# Fitting a minibinder to a HicB-like antitoxin domain

The starting design is a 63-residue minibinder that lays an opening loop and two helices against its target, a HicB-like antitoxin domain protein from Gammaproteobacteria.

Target: MLYPVAIETGDAEYAYSVVFPDLPGCFSAGDTLEEALANAREAVEFYLEDLAEHEQVPPSAGSLSDWQKDEAYQGWAWAVIDIDLEPYLGGAVKKNVTLPKLLLKKIDNLVKQHPAYKDRSHFLQTAAFREIAQVKQQHPKTKDE

Starting binder: KKVRPIPINGFSEENKEYHIKVLKYILKRRGADSTNYKYYLEMVIQGYGEEFLKEFEEFLKKQ

Modelled complex:
């Protein structure tokens, strides 16, 4: 998952600050950009571990271009941090599912053409995560139990 | 160095317990003299107000 990060640049007087707009309460700082971003990676890993301990699915990343328009971050620099979410979704289990034959054919063809998808299971996991996040966005009162 | 205020979304009462958990983690892993601990604590104090420091010190005494 590519999470946008907002960066308030530092100088001789002020530290660098890093905020994850999609992860409320996840932030870090440092004396240099490199330190602040290293601390940001530690911060997001801790944040995601805490969500997993409470059986909460990680939020989806929002659009970088949308966040850049937010007035709260006016004048801030922007980057992305790539985080593998799989460790925070729990252990894999095997389950039998029935899918339409044409849909499976399309999935298998996409997996062959796109190295970002390791296999059919990885494609399905990615799609399920996006759909869960979309349902919660459309229905904000949906509980994450 | 100093830390400037960050956007206030993320300093809810629900998040307060989370921030205390992070501070305890950084304190244990990096120590009280680390820049990571000092900056994170300053950011949290700026978010919740000066009374947060007293609250955090009370939590540490219960440990």
């Amino acid at each position: 998952m590519l999470y946008p990060v907002a960066i308030e640049t530092g100088d001789a007087e002020y530290a660098y600050s890093v905020v994850f707009p999609d992860l409320p309460g996840c932030f870090s700082a440092g004396d240099t950009l490199e330190e602040a971003l290293a601390n940001a990676r530690e911060a997001v890993e801790f944040y995601l571990e805490d969500l997993a301990e409470h059986e909460q699915v990680p939020p989806s990343a929002g659009s970088l271009s949308d966040w850049q328009k937010d007035e709260a971050y006016q004048g801030w620099a922007w980057a992305v941090i790539d985080i593998d979410l799989e460790p925070y979704l729990g252990g894999a289990v095997k389950k039998n599912v029935t899918l339409p034959k044409l849909l499976l054919k399309k999935i298998d063809n996409l997996v062959k053409q796109h190295p970002a998808y390791k296999d059919r299971s990885h494609f399905l996991q990615t799609a399920a995560f996006r759909e869960i996040a979309q349902v919660k966005q459309q229905h904000p009162k949906t509980k994450d139990e | 160095k100093k830390v400037r205020p960050i956007p206030i979304n993320g300093f809810s009462e629900e998040n307060k317990e989370y921030h205390i958990k992070v501070l305890k983690y950084i304190l244990k892993r990096r120590g009280a003299d680390s820049t990571n601990y000092k900056y994170y604590l300053e950011m949290v104090i700026q978010g919740y107000g000066e009374e947060f420091l007293k609250e955090f010190e009370e939590f540490l005494k219960k440990q």

The binder's loop follows the target's Glu8 to Ala15, its first helix lies against the target's Glu42 and Phe46, and all three segments touch the target's Phe27.

Nothing here is measured: the structures are predictions, and each effect comes from comparing modelled interfaces. Every mutant carries substitutions in the binder and is judged against the reference, the best design so far, which it replaces only by improving on it.

## 1. Tyr39 and Val44

Are phenylalanine in place of Tyr39 and isoleucine in place of Val44 tolerated? No, predicted affinity falls. Isoleucine still meets the target's Phe27, and phenylalanine keeps tyrosine's packing. Without a hydroxyl, however, it cannot hydrogen-bond to the target's Asp31, a plausible cost.

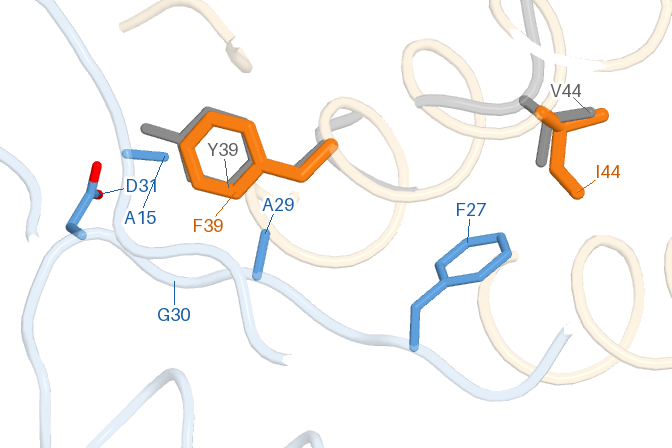
Phenylalanine at 39 and isoleucine at 44 near the target's Asp31 and Phe27, with old side chains gray, new ones orange and target residues blue. Throughout, dashed lines are the polar contacts of just the one model drawn; the text follows the consensus of the predictions, so the two can differ.

## 2. Gln46

Does asparagine in place of Gln46 match, exceed or fall short of the reference? It exceeds it in predicted binding and becomes the new reference. Neither amide makes steady contact with the target, so the effect may be indirect: the binder's Pro7 gains a backbone hydrogen bond to the target's Tyr73.

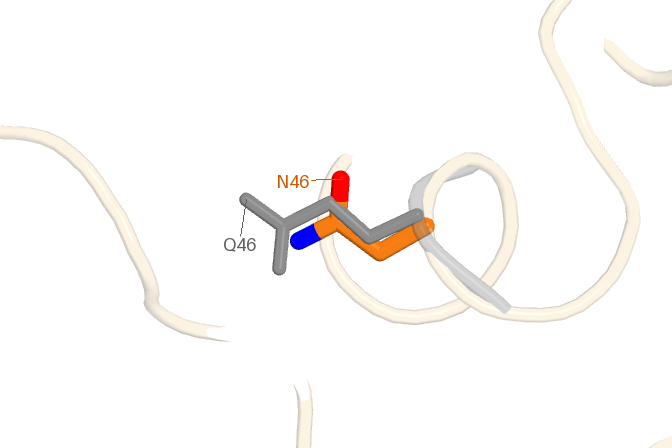
Asparagine replacing Gln46, with no target residue close enough to draw.

## 3. Val3, His19 and Thr35

Would isoleucine in place of Val3, tyrosine in place of His19 and asparagine in place of Thr35 weaken binding? Yes, the prediction is far worse. Position 3 still only grazes the target, and tyrosine keeps histidine's partners. Position 35 moves its hydrogen bond from the target's Glu35 to Asp31, which hardly explains so large a drop.

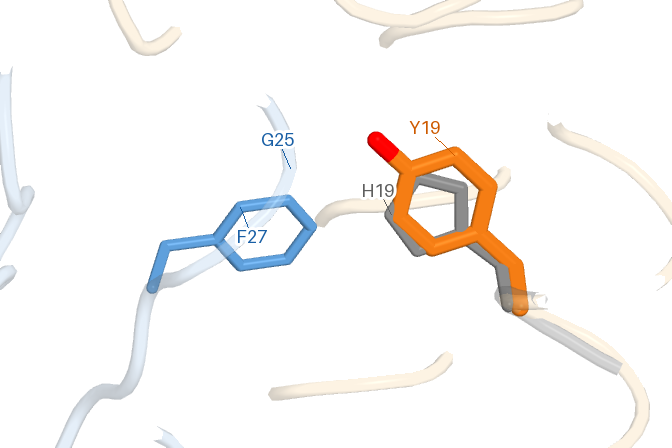
Tyrosine replacing His19, beside the target's Gly25 and Phe27.

## 4. Ile6, Gly10 and Asn15

How do leucine in place of Ile6, valine in place of Gly10 and leucine in place of Asn15 look? Promising: predicted binding improves, and all three carry forward. Leu6 keeps the target's Phe27 but loses Val19. Val10 packs against the target's Val19, Gly25 and Phe27, and Leu15 covers its Pro24 and Gly25. Glycine and asparagine made little contact, so burying more nonpolar surface probably helps.

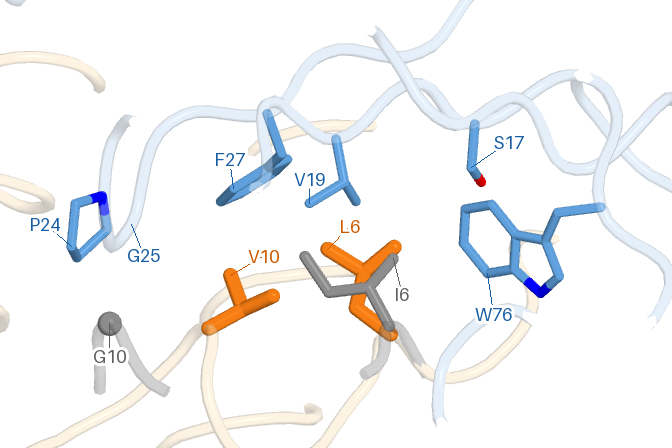
Leucine at 6 and valine at 10, near the target's Val19, Gly25 and Phe27.

## 5. Lys1, Pro7 and Tyr40

Do tyrosine in place of Lys1, lysine in place of Pro7 and phenylalanine in place of Tyr40 enhance affinity, reduce it or leave it alone? They reduce it in the model. Phe40 keeps the target's Phe27, but position 1 loses hydrogen bonds to the target's backbone at Asp11 and Asp31. Lys7 abandons proline's nonpolar seat on the target's Ala72, Tyr73 and Trp76. Either loss could matter.

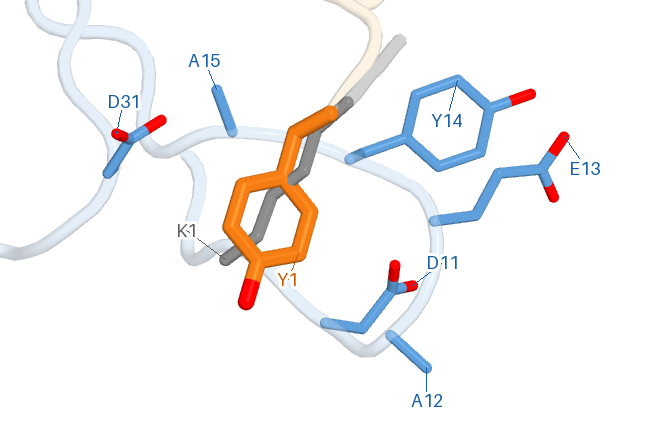
Tyrosine replacing Lys1, beside the target's Asp11 to Ala15 and Asp31.

## 6. Tyr18 and Lys21

Does affinity survive leucine in place of Tyr18 and arginine in place of Lys21? Not fully: it is predicted to drop. The smaller leucine touches the target's Pro24 and Tyr47 but loses Phe46 and Asp50. Arginine keeps the salt bridge to the target's Asp50 yet also leaves Phe46, so that ring loses two partners.

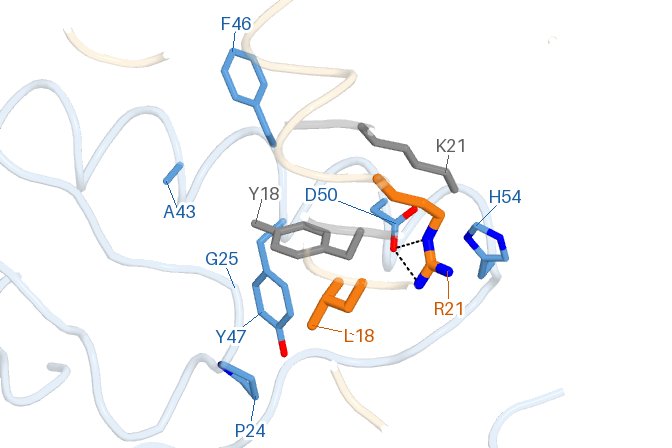
Leucine at 18 and arginine at 21, near the target's Phe46, Tyr47 and Asp50.

## 7. Phe11 and Arg30

Where do methionine in place of Phe11 and tyrosine in place of Arg30 stand against the reference? They fall short in predicted binding. Methionine still touches the target's Phe27, though without an aromatic ring. Tyrosine trades a salt bridge to the target's Glu42 for a hydrogen bond and packing. This mutant cannot separate the two effects.

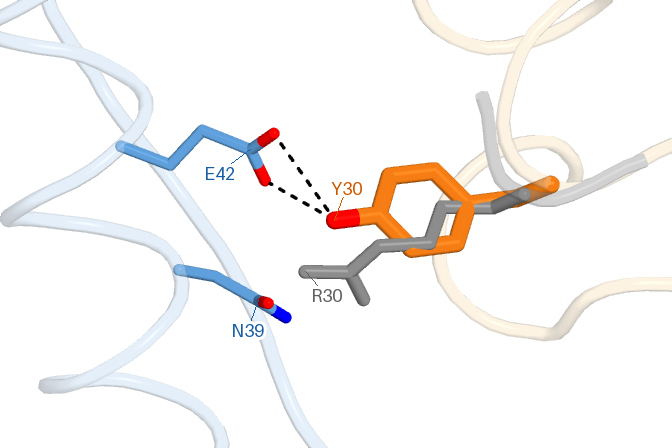
Tyrosine replacing Arg30, near the target's Asn39 and Glu42.

## 8. Arg4 and Phe11

Would glutamine in place of Arg4 with methionine in place of Phe11 bind less well? Yes, according to the prediction. Neutral glutamine loses the salt bridge to the target's Glu8 and a hydrogen bond to its Ala15 backbone. Met11 again touches the target's Phe27, and two setbacks with it suggest that phenylalanine fits better.

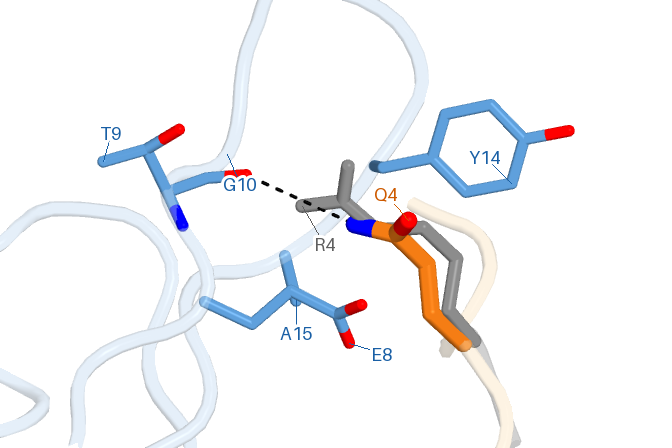
Glutamine replacing Arg4, near the target's Glu8, Thr9 and Tyr14.

## 9. Pro5, Tyr18 and Tyr40

What is the outlook for glutamine in place of Pro5, tryptophan in place of Tyr18 and arginine in place of Tyr40? Very poor: modelled binding deteriorates sharply. Position 5 loses only a glancing contact, tryptophan keeps tyrosine's partners, and arginine adds hydrogen bonds to the target's Gly25 and Phe27 backbone. Contacts explain little here; a floppier loop or a charge beside nonpolar surface might contribute.

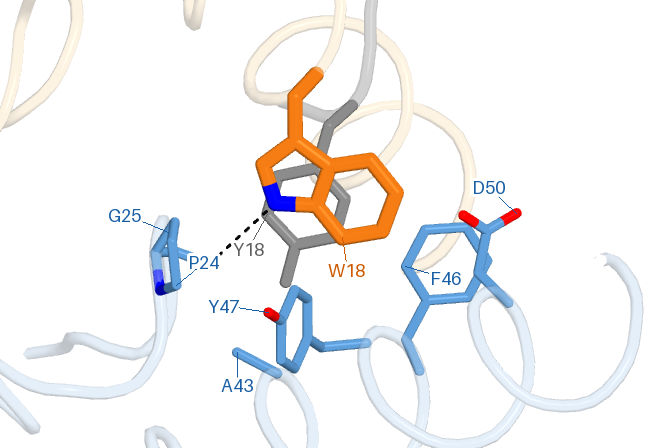
Tryptophan replacing Tyr18, near the target's Phe46, Tyr47 and Asp50.

## 10. Lys21, Tyr25 and Arg30

Are serine in place of Lys21, leucine in place of Tyr25 and tyrosine in place of Arg30 helpful, harmful or neutral? About neutral for predicted affinity. Salt bridges to the target's Asp50 and Glu42 disappear, although Tyr30 hydrogen-bonds to the latter and Leu25 stays on the target's Phe46. Tyr30 passing here casts more suspicion on Met11 in mutant 7.

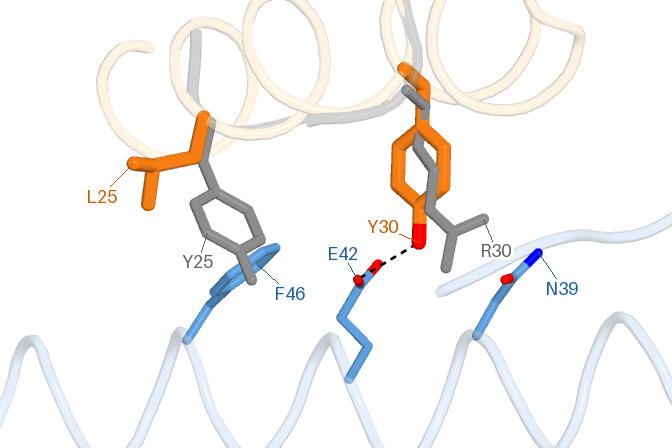
Leucine at 25 and tyrosine at 30, near the target's Glu42 and Phe46.

## 11. Arg4 and Leu15

Are histidine in place of Arg4 and alanine in place of Leu15 tolerated? No, computed affinity declines. Histidine still rests on the target's Glu8 and Tyr14 but lacks arginine's salt bridge and hydrogen bonds. Alanine seems too short to reach the target's Pro24 and Gly25.

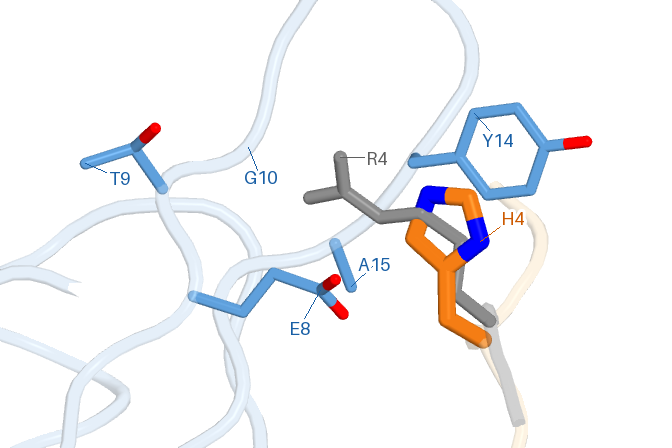
Histidine replacing Arg4, near the target's Glu8 and Tyr14.

## 12. Lys1 and Arg30

Do arginine in place of Lys1 and lysine in place of Arg30 retain, raise or lower binding? They roughly retain it in the model. Arg1 swaps a hydrogen bond to the target's Asp31 backbone for a salt bridge to its side chain, while Lys30 still pairs with the target's Glu42. Both keep a positive charge facing acidic surface.

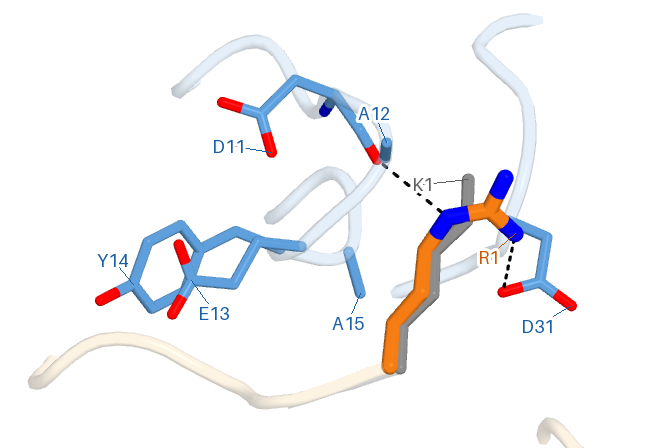
Arginine replacing Lys1, beside the target's Asp11 to Ala15 and Asp31.

## 13. Lys24 and Met43

Would glutamate in place of Lys24 and histidine in place of Met43 bind less well? No, they are predicted to bind better, and this mutant becomes the reference. Histidine gives up the target's Ala29, stays on Phe27 and hydrogen-bonds to Ser17, which may explain the gain. Position 24 has no steady target contact before or after, but could act indirectly. The binder's Arg4 also switches its salt bridge from the target's Glu8 to Asp11.

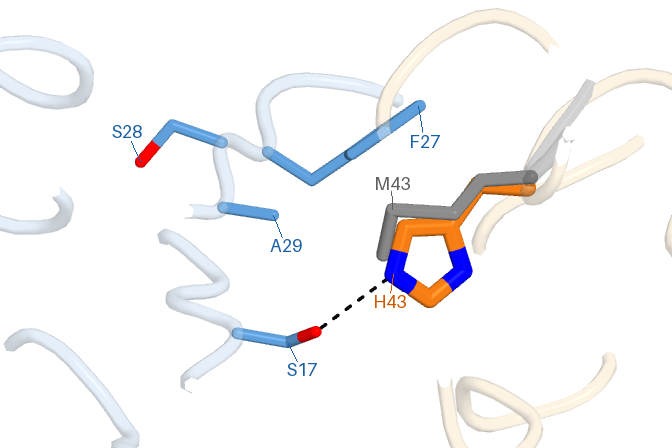
Histidine replacing Met43, near the target's Ser17 and Phe27.

## 14. Lys21 and Arg29

How do arginine in place of Lys21 and methionine in place of Arg29 fare? Unremarkably, with predicted binding about unchanged. Arginine keeps the target's Phe46 and Asp50, hinting that Leu18 was the problem in mutant 6. Methionine drops a salt bridge to the target's Glu42, perhaps affordable because the binder's Arg30 supplies another.

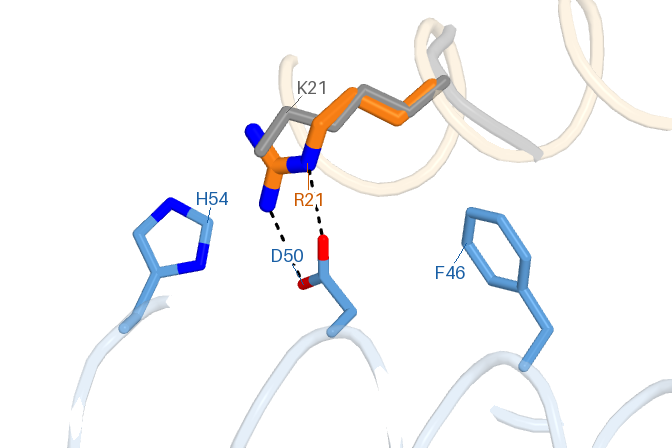
Arginine replacing Lys21, near the target's Phe46, Asp50 and His54.

## 15. Val3, Tyr18 and Tyr25

Do isoleucine in place of Val3, threonine in place of Tyr18 and isoleucine in place of Tyr25 help, hurt or change nothing? They hurt predicted affinity. Position 3 remains marginal, and Ile25 keeps the target's Phe46 while exchanging Glu42 for Asp50. Thr18, like leucine earlier, loses the target's Phe46 and Asp50, suggesting that tyrosine's reach matters.

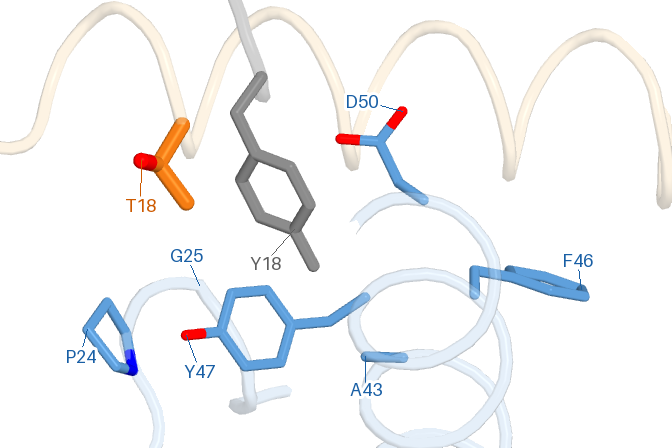
Threonine replacing Tyr18, near the target's Pro24, Phe46 and Tyr47.

## 16. Leu6, Val10 and His43

Can the binder take isoleucine in place of Leu6, glycine in place of Val10 and methionine in place of His43 without cost? No, predicted affinity is lower with these original residues. Isoleucine keeps leucine's partners, but glycine gives up packing on the target's Val19, Gly25 and Phe27, and methionine cannot keep the hydrogen bond to its Ser17.

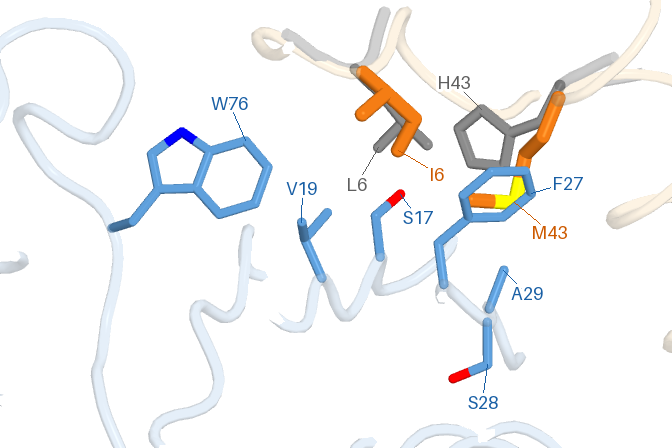
Methionine at 43 and isoleucine at 6, near the target's Ser17, Val19 and Phe27.

## 17. Val10, Val22 and His43

How do glycine in place of Val10, alanine in place of Val22 and leucine in place of His43 compare with the reference? They roughly match its predicted binding. Alanine still touches the target's Phe46, and leucine its Phe27. Val10's packing and the bond to the target's Ser17 vanish again, so neither seems indispensable. The binder's Ile8 may compensate by settling onto the target's Val19 and Phe27.

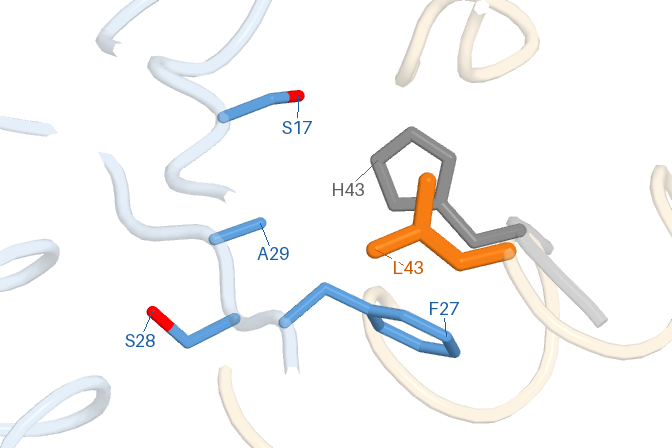
Leucine replacing His43, near the target's Ser17 and Phe27.

## What this target wants

Mutant 13 is the best design, with a confidently modelled interface and far better predicted binding than the start. It carries Leu6, Val10, Leu15, Glu24, His43 and Asn46.

Final binder: KKVRPLPINVFSEELKEYHIKVLEYILKRRGADSTNYKYYLEHVINGYGEEFLKEFEEFLKKQ

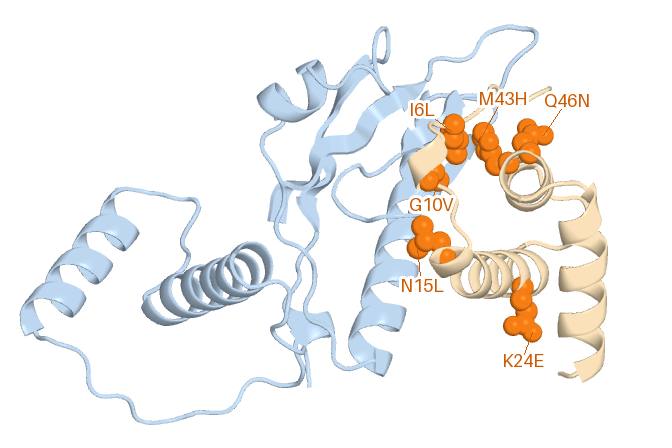
The final complex, with the target pale blue, the binder pale orange and side chains changed from the start as orange spheres.

The predictions favor generous nonpolar cover for the target's Val19, Pro24, Gly25 and Phe27, supplied by the binder's Leu6, Val10, Phe11, Leu15, Tyr40 and Val44. Binder position 43 can be histidine or, in one combination, leucine. They also favor Tyr18 across the target's Phe46, Tyr47 and Asp50, and Pro7 against its Tyr73 and Trp76.

Along the target's acidic loop, the models prefer a positive charge at binder position 1, arginine at 4 and tyrosine's hydroxyl at 39. Individual salt bridges from binder positions 21, 29 and 30 look negotiable.

They disfavor shrinking Tyr18, methionine at 11, removing Arg4's charge, and especially the combinations in mutants 3 and 9. Only Asn46 was tested alone, so the other preferences are inferences from grouped substitutions.